# Reading a binder's interface with a RelE/ParE family toxin, one mutation at a time

The target is a type II toxin-antitoxin system RelE/ParE family toxin from Rhodobacterales.

Target sequence: MVRHNVLTDEFIKVADGAYCEVWFSKKVLKVFKKAPRKNQARTFKILDHLSKFGSDDLHEQQYKAEERLLNSAGKYVMVYATKADQLRVYGCWAGGCPSKFICAEAAIKKTKKADRTKLERAAKCLGE

Starting binder, the first reference: EEELKMTKELEEWVERLASYGYAGEAKEILDALAKQGFSLNDESAARMFKVFAKYMIEEAEEDQ

Computed backbone of the complex, before any changes:
Amino acid sequence: MVRHNVLTDEFIKVADGAYCEVWFSKKVLKVFKKAPRKNQARTFKILDHLSKFGSDDLHEQQYKAEERLLNSAGKYVMVYATKADQLRVYGCWAGGCPSKFICAEAAIKKTKKADRTKLERAAKCLGE
Amino acid sequence: EEELKMTKELEEWVERLASYGYAGEAKEILDALAKQGFSLNDESAARMFKVFAKYMIEEAEEDQ
């Protein structure tokens, strides 16, 4: 059994509700700050909701499972995206008490190829 | 309990961000959060604002 403590100095907790914590990497923050304030606030609304209530009431236009990809431990994990206009934040679930949604990549919407590379990086963050 | 007031923490971060010359940005962020339904007297608004403020302040200090 492998336990990963993926939360290091390069991550910031952005939401902390009864359901889970949500964490951003510095890389996510760099992309996030380039997005319009409206899209930043919409993303935070989605993640605040996720932290309090989970994903059940979120629409796929807000929060969607994207693809199951290998992490660094060789285990398949689902990569999810928040969506706020062109802004995407990509994250994966990590266990623990409380559960954590770990966001390691973000993008301003581009081609599918660019998104795939970021999805792969988001998945691999949990293994390392 | 004053529902119309920002939390103390939020007020402190707004003022701190403004002291770096980002008063306009602080207002934009607060307006955007309120438009999305965040209550400004709640921990969630303060936490979200703090995220914006920290990265902006860090960039300003790195430019020094």

The structures and outcomes here are all computed: they come from predictions about the interface, not from measured affinities, and whether any of these designs really binds is unknown.

## E28F

Q: E28 sits in helix 2 of the binder, where it forms a salt bridge with the target's R37. The mutation E28F puts an aromatic ring there instead. Does E28F leave predicted binding unchanged?

A: No, predicted binding goes down, and by a large margin. The reference stays as it was. The model gives no reliable placement for F28, so no new contacts can be read. A likely reason is lost charge: phenylalanine cannot pair with the positive R37 as glutamate does.

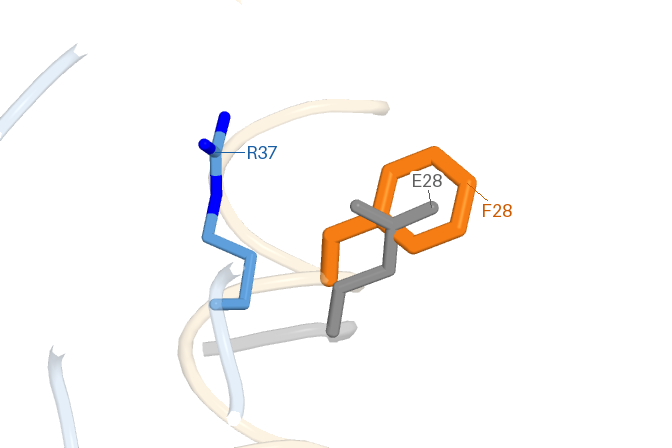
E28F in close-up, with the old side chain in gray, the new one in orange and the target's R37 in blue. The close-ups each come from a single predicted structure, whose polar contacts are dashed; the text counts only contacts that most of the models share.

## Q36Y

Q: The binder's Q36, also in helix 2, lies against the target's A41 and R42, and its backbone hydrogen-bonds to K45. Classify the Q36Y variant as affinity-enhancing, affinity-reducing or neutral toward the target, as predicted.

A: Affinity-reducing, by prediction, and plainly so. The reference is kept. Y36 has no dependable position in the model, so its contacts remain unknown. Tyrosine is much bulkier than glutamine, and it may simply be too large for this spot.

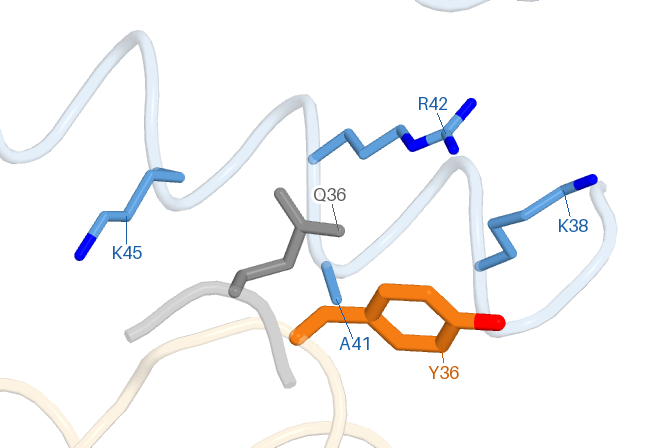
Close-up of Q36Y with the target's K38, A41, R42 and K45.

## D42Q

Q: D42 is in the binder's loop between helices 2 and 3, and makes only slight contact with the target's K52. Would the D42Q variant hurt the binder's predicted grip on the target?

A: Yes, it is predicted to weaken binding, a plain decline. The reference does not change. The modelled position of Q42 is too uncertain to interpret. Glutamine is similar in size to aspartate but carries no charge, so the loss of a negative group near a lysine probably matters.

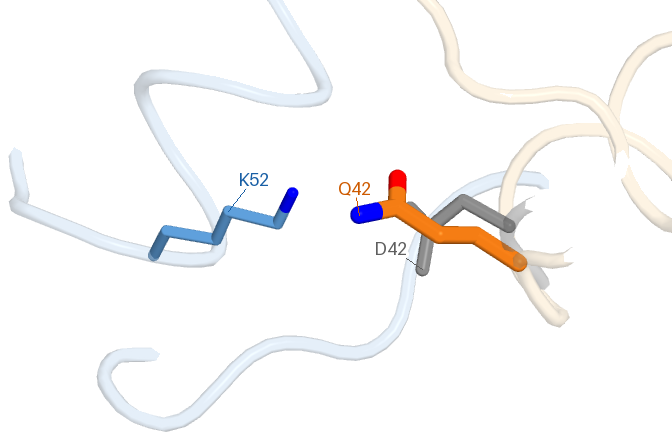
Close-up of D42Q with the target's K52.

## Y55F

Q: Y55, in helix 3 of the binder, rests on the target's K33 and hydrogen-bonds to R37 and Q40. Y55F removes only the hydroxyl group. Is it predicted to be a gain-of-affinity mutation?

A: No, predicted affinity is about the same, and the reference stays in place. F55 lies against K30 and K33, without the hydrogen bonds. Nearby, the binder's L33 gains contact with A41 and V51 gains I12, while V51 loses F44 and R47 loses A15. The ring's added contact may offset the lost polar ones.

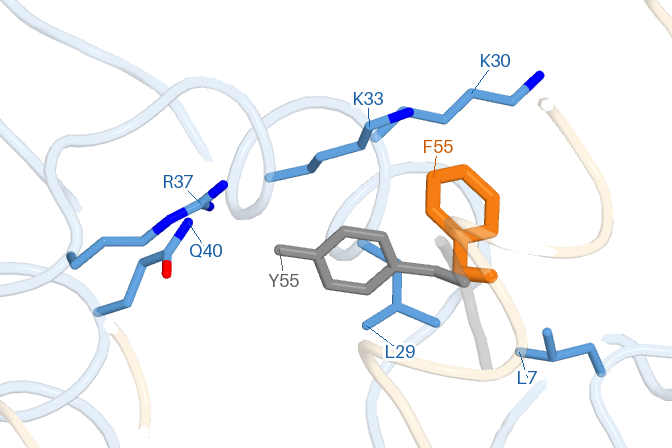
Close-up of Y55F with the target's L7, L29, K30, K33, R37 and Q40.

## R47E/F52S

Q: Two mutations in the binder's helix 3 arrive together. R47 lies along the target's V14 and A15; F52 nestles among F32, Q40 and F44. Does R47E/F52S leave predicted binding unchanged?

A: No, predicted binding goes down sharply. The reference is retained. Neither E47 nor S52 has a trustworthy position. Serine is far too small to replace the contact surface of phenylalanine, which may be part of the trouble, but this pair cannot show how much each mutation contributes.

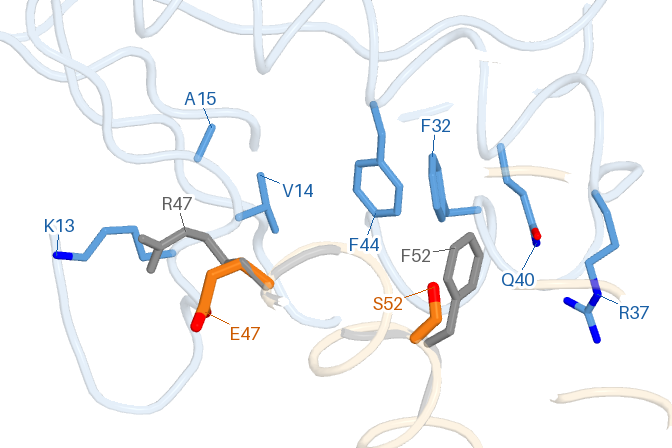
R47E/F52S laid onto the earlier design's pose, with the target's K13, V14, A15, F32, R37, Q40 and F44.

## V51L/E59R

Q: Both positions are in the binder's helix 3. V51 sits against the target's V14 and F44, and E59 forms a salt bridge with K33. Classify the V51L/E59R variant as affinity-enhancing, affinity-reducing or neutral, as predicted.

A: Affinity-reducing, by prediction, with a large drop. The reference carries on unaltered. The model is unsure where L51 and R59 go. Arginine would bring a positive charge towards the positive K33, a plausible source of harm, though the part played by V51L remains unresolved.

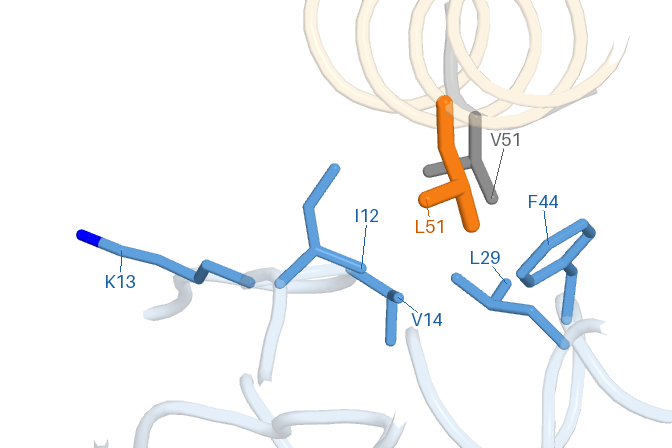
Close-up of V51L with the target's I12, K13, V14, L29 and F44.

## L33M

Q: L33, in the binder's helix 2, only grazes the target's A41. L33M swaps one hydrophobic side chain for a more flexible one. Would it hurt the binder's predicted grip?

A: No, it is predicted to improve it, by a plain step. L33M becomes the new reference. M33 now rests firmly against A41. Elsewhere the binder's M48 gains L47 and F52 gains R37, while F52 gives up F32 and F44, and Y55 loses its hydrogen bond to R37. Methionine's flexible, hydrophobic chain probably suits the small alanine surface.

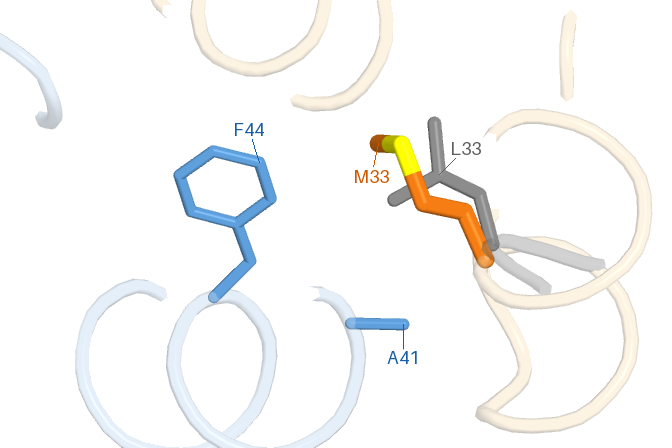
Close-up of L33M with the target's A41 and F44.

## S44R/E59F

Q: S44, at the D42 end of the binder's helix 3, hydrogen-bonds to the target's D48 and K52. E59, further along the helix, holds its salt bridge with K33. Is S44R/E59F predicted to be a gain-of-affinity change?

A: No, it is predicted to reduce affinity, plainly. The L33M reference stands. R44 lies against K52, a residue of like charge, and F59 touches K33 without a salt bridge. The binder's D42 also loses its salt bridge with K52, and R47 comes close to K13, another like charge. Poorer charge pairing is the likely theme, with the two mutations' shares unknown.

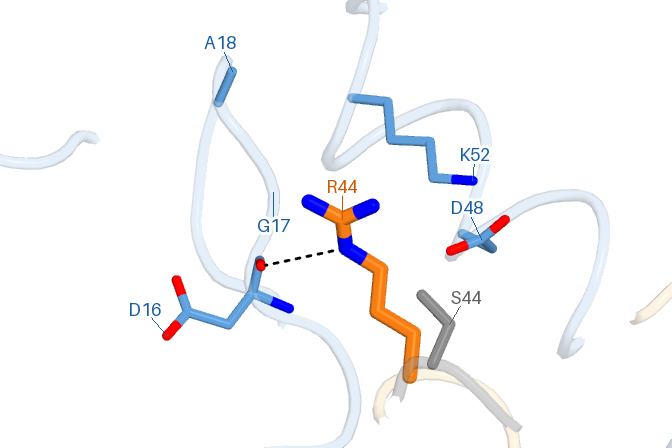
Close-up of S44R with the target's D16, G17, A18, D48 and K52.

## E25R/Q36H

Q: In the binder's helix 2, E25 comes only marginally near the target's R37, while Q36 lies against A41, R42 and K45. Does E25R/Q36H leave predicted binding unchanged?

A: No, predicted binding goes down by a large amount. The reference remains L33M. No firm placement emerges for R25 or H36. R25 would put a positive charge near the positive R37, which may contribute, but the effects of the two mutations cannot be separated.

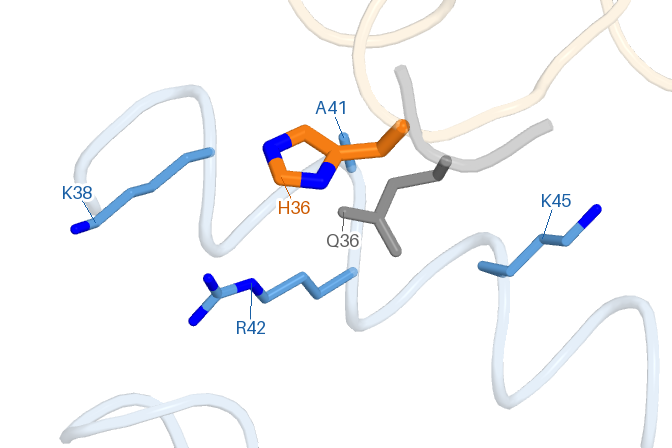
Close-up of Q36H with the target's K38, A41, R42 and K45.

## M33W

Q: M33 in the binder's helix 2 lies against the target's A41. M33W keeps the position hydrophobic but makes it much larger. Classify the variant as affinity-enhancing, affinity-reducing or neutral, as predicted.

A: Affinity-reducing, by prediction, and strongly so. M33 stays in the reference. W33 does touch both A41 and F44, but the binder's F38 loses its contacts with F44 and K45. The big indole ring is probably too bulky here, gaining contact at its neighbour's expense.

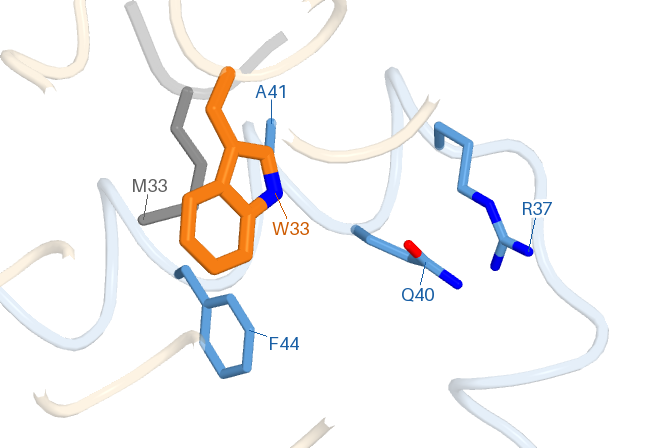
Close-up of M33W with the target's R37, Q40, A41 and F44.

## S44L

Q: The binder's S44 hydrogen-bonds to the target's D48 and K52. S44L replaces a small polar side chain with a larger hydrophobic one. Would it hurt the predicted grip?

A: Yes, it is predicted to weaken binding greatly. The reference keeps S44. L44 reaches A15, D16 and K52, but the hydrogen bonds are gone, and three binder contacts disappear elsewhere: M33 with A41, R47 with A15 and M48 with V14. Leucine cannot satisfy the charged groups that serine meets.

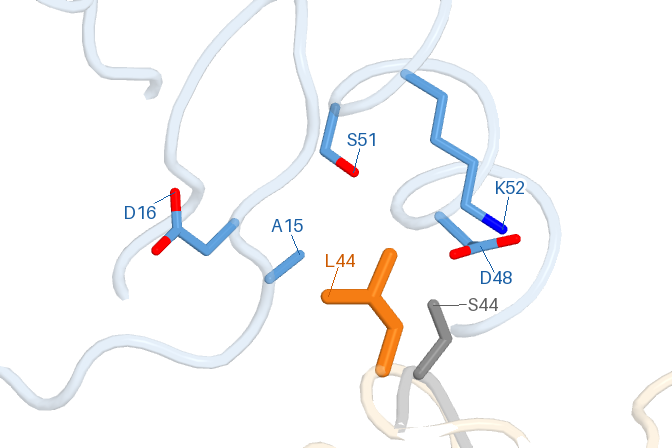
Close-up of S44L with the target's A15, D16, D48, S51 and K52.

## M48D/K54F

Q: Both residues are in the binder's helix 3. M48 is surrounded by the target's V14, F44, L47 and D48, whereas K54 has little contact, just brushing I12. Is M48D/K54F predicted to be a gain-of-affinity change?

A: No, it is predicted to reduce affinity by a large margin. The reference is unchanged. The model cannot place D48 or F54 of the binder with any assurance. A charged aspartate suits a largely hydrophobic setting badly, so M48D is a reasonable suspect, though K54F is not cleared.

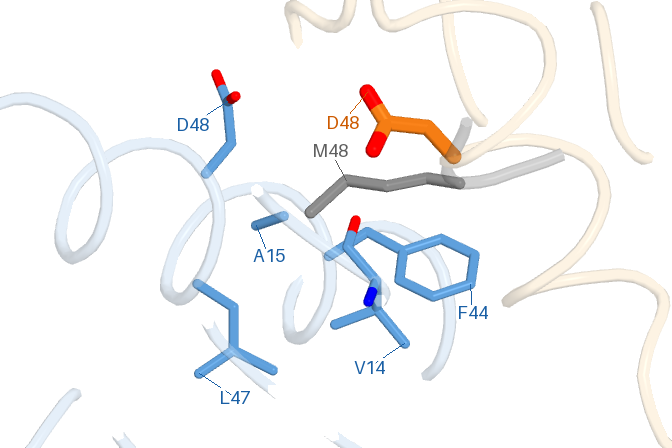
M48D laid onto the earlier design's pose, with the target's V14, A15, F44, L47 and D48.

## S44P/E59K

Q: The binder's S44 hydrogen-bonds to the target's D48 and K52, and its E59 pairs with K33. Does S44P/E59K leave predicted binding unchanged?

A: No, predicted binding goes down plainly. The reference holds. P44 has only faint contact with D48 and K52, and K59 keeps no steady partner on the target. The binder's D42 loses its salt bridge with K52 as well. Lysine at 59 faces the like charge of K33, which may explain part of the decline, but the pair hides each mutation's share.

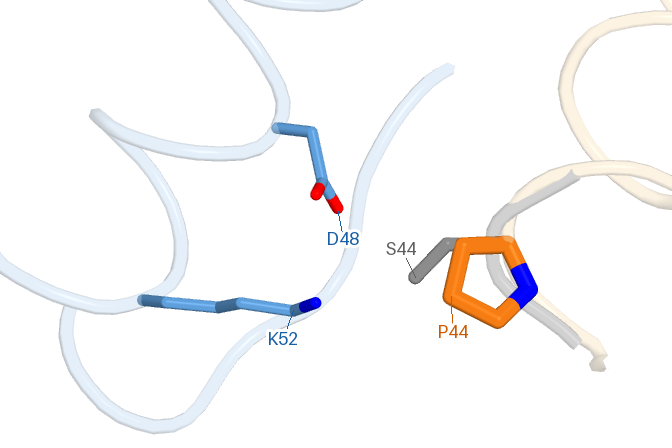
Close-up of S44P with the target's D48 and K52.

## M48Q/V51T

Q: In the binder's helix 3, M48 meets the target's V14, F44, L47 and D48, and V51 meets V14. Classify the M48Q/V51T variant as affinity-enhancing, affinity-reducing or neutral, as predicted.

A: Affinity-reducing, by prediction, and by a wide margin. The reference is still L33M. Q48 and T51 lack settled positions. Both mutations make a hydrophobic surface more polar, which probably costs contact with V14 and its neighbours; which one costs more is unknown.

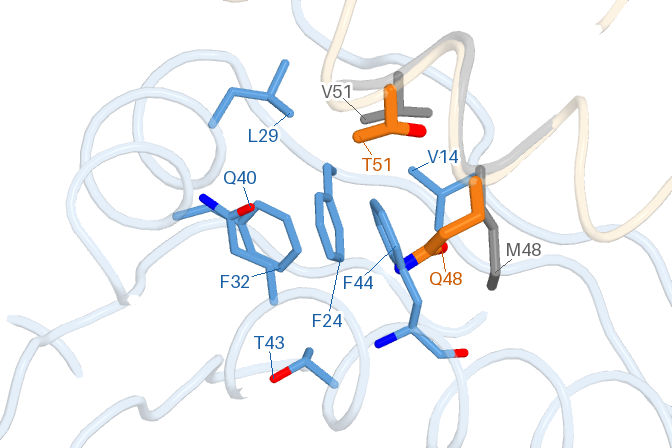
M48Q/V51T laid onto the earlier design's pose, with the target's V14, F24, L29, F32, Q40, T43 and F44.

## Y55E

Q: In the current reference, the binder's Y55 lies across the target's L29, K30 and K33. Would Y55E, which trades the ring for a negative charge, hurt the predicted grip?

A: Yes, it is predicted to weaken binding plainly. Y55 remains in the reference. E55 touches only L29, and no salt bridge with the nearby lysines appears. The binder's F52 gains F32 and F44, but M33 loses A41 and M48 loses V14 and L47. Losing the broad aromatic surface is the likely cost.

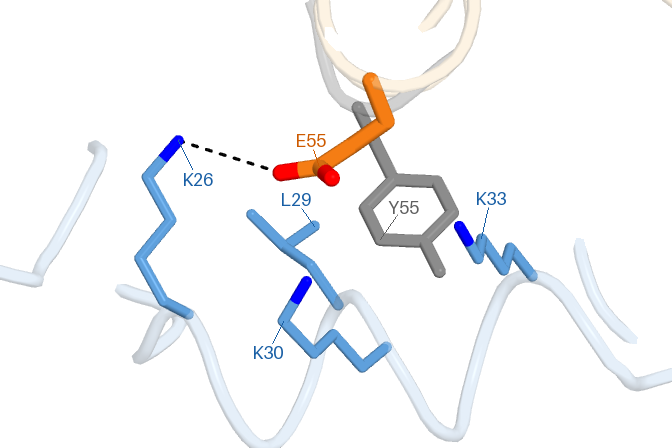
Close-up of Y55E with the target's K26, L29, K30 and K33.

## E28D/S44T

Q: The binder's E28 forms a salt bridge with the target's R37, and its S44 hydrogen-bonds to D48 and K52. Each mutation keeps the general chemistry of its position. Is E28D/S44T predicted to be a gain-of-affinity change?

A: No, predicted affinity is about the same, so the reference is not replaced. D28 still touches R37 and T44 still touches D48, but neither the salt bridge nor the hydrogen bonds are seen. The binder's V51 gains I12 and R47 loses A15. These contacts do not fully explain why the prediction holds steady.

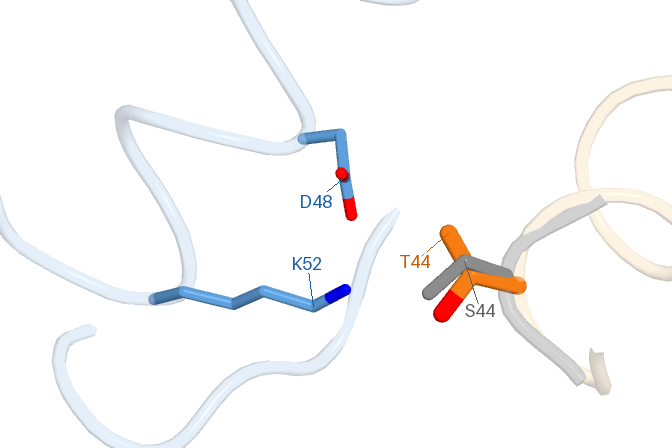
Close-up of S44T with the target's D48 and K52.

## Y55F with M33 in place

Q: Y55F returns, now on the L33M reference, where the binder's Y55 lies against the target's L29, K30 and K33. Does it leave predicted binding unchanged here?

A: No, predicted binding goes up, a plain improvement. The reference now carries L33M and Y55F. F55 keeps all three contacts. The binder's E25 gains R37 and V51 gains I12, though D42 loses its salt bridge with K52. With M33 in place, the tyrosine no longer shows hydrogen bonds to the target, so its hydroxyl probably has little left to contribute.

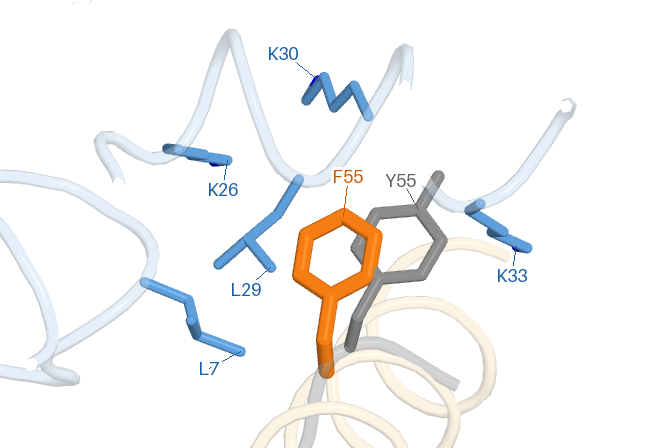
Close-up of Y55F with the target's L7, K26, L29, K30 and K33.

## I29L/Q36E

Q: Both residues are in the binder's helix 2. I29 rests against the target's A41, and Q36 against A41, R42 and K45. Classify the I29L/Q36E variant as affinity-enhancing, affinity-reducing or neutral, as predicted.

A: Affinity-enhancing, by prediction, and plainly so. Both mutations enter the reference. L29 keeps its contact with A41. E36 keeps all three of its contacts and adds a salt bridge with R42, while the binder's F52 gains Q40. The new charge pair is a likely contributor, but I29L was not tested apart from it.

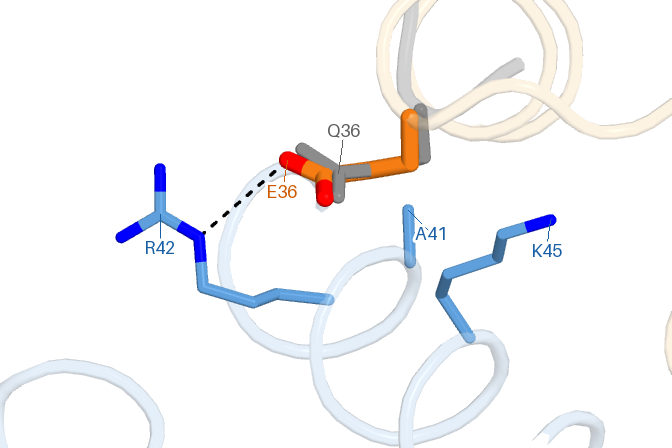
Close-up of Q36E with the target's A41, R42 and K45.

## The best design

The last reference is the overall best. It carries I29L, L33M, Q36E and Y55F, and is predicted to bind far better than the start.

Final binder: EEELKMTKELEEWVERLASYGYAGEAKELLDAMAKEGFSLNDESAARMFKVFAKFMIEEAEEDQ

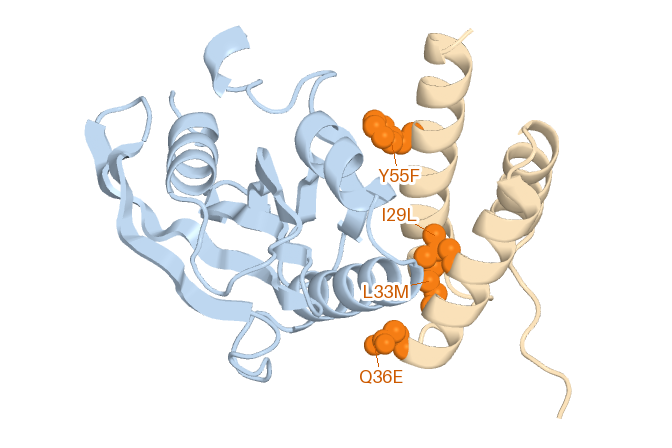
The whole final complex, with the target in pale blue, the binder in pale orange and the side chains that differ from the start as orange spheres.

## What this target wants from a binder

The predictions favor a binder that meets the target's positive residues with acids and its hydrophobic patches with side chains of the right size.

In helix 2, position 28 favors an acid facing R37: phenylalanine fails badly, while aspartate holds steady alongside S44T. Position 36 favors glutamate near R42 and K45, though its gain came together with I29L. Tyrosine is unfavorable there, and histidine appears only in a losing pair. Position 33 favors methionine over leucine, with tryptophan too much.

Position 42, in the loop, favors aspartate near K52. Position 44 favors a small polar residue beside D48 and K52. Leucine is strongly unfavorable there; arginine and proline appear only in losing pairs.

Further along helix 3, M48, V51 and F52 form the hydrophobic contact with V14, F44 and their surroundings. Every replacement tried there belongs to a losing pair, so the case for keeping them is suggestive rather than proven. Position 55 favors a flat aromatic ring over L29, K30 and K33. Phenylalanine surpasses tyrosine only once M33 is present, and glutamate is worse. Position 59 favors glutamate opposite K33, again judged only from pairs.

The things to avoid are positive charges facing the target's lysines and arginines, polar or charged replacements in the hydrophobic contact, and oversized rings in helix 2.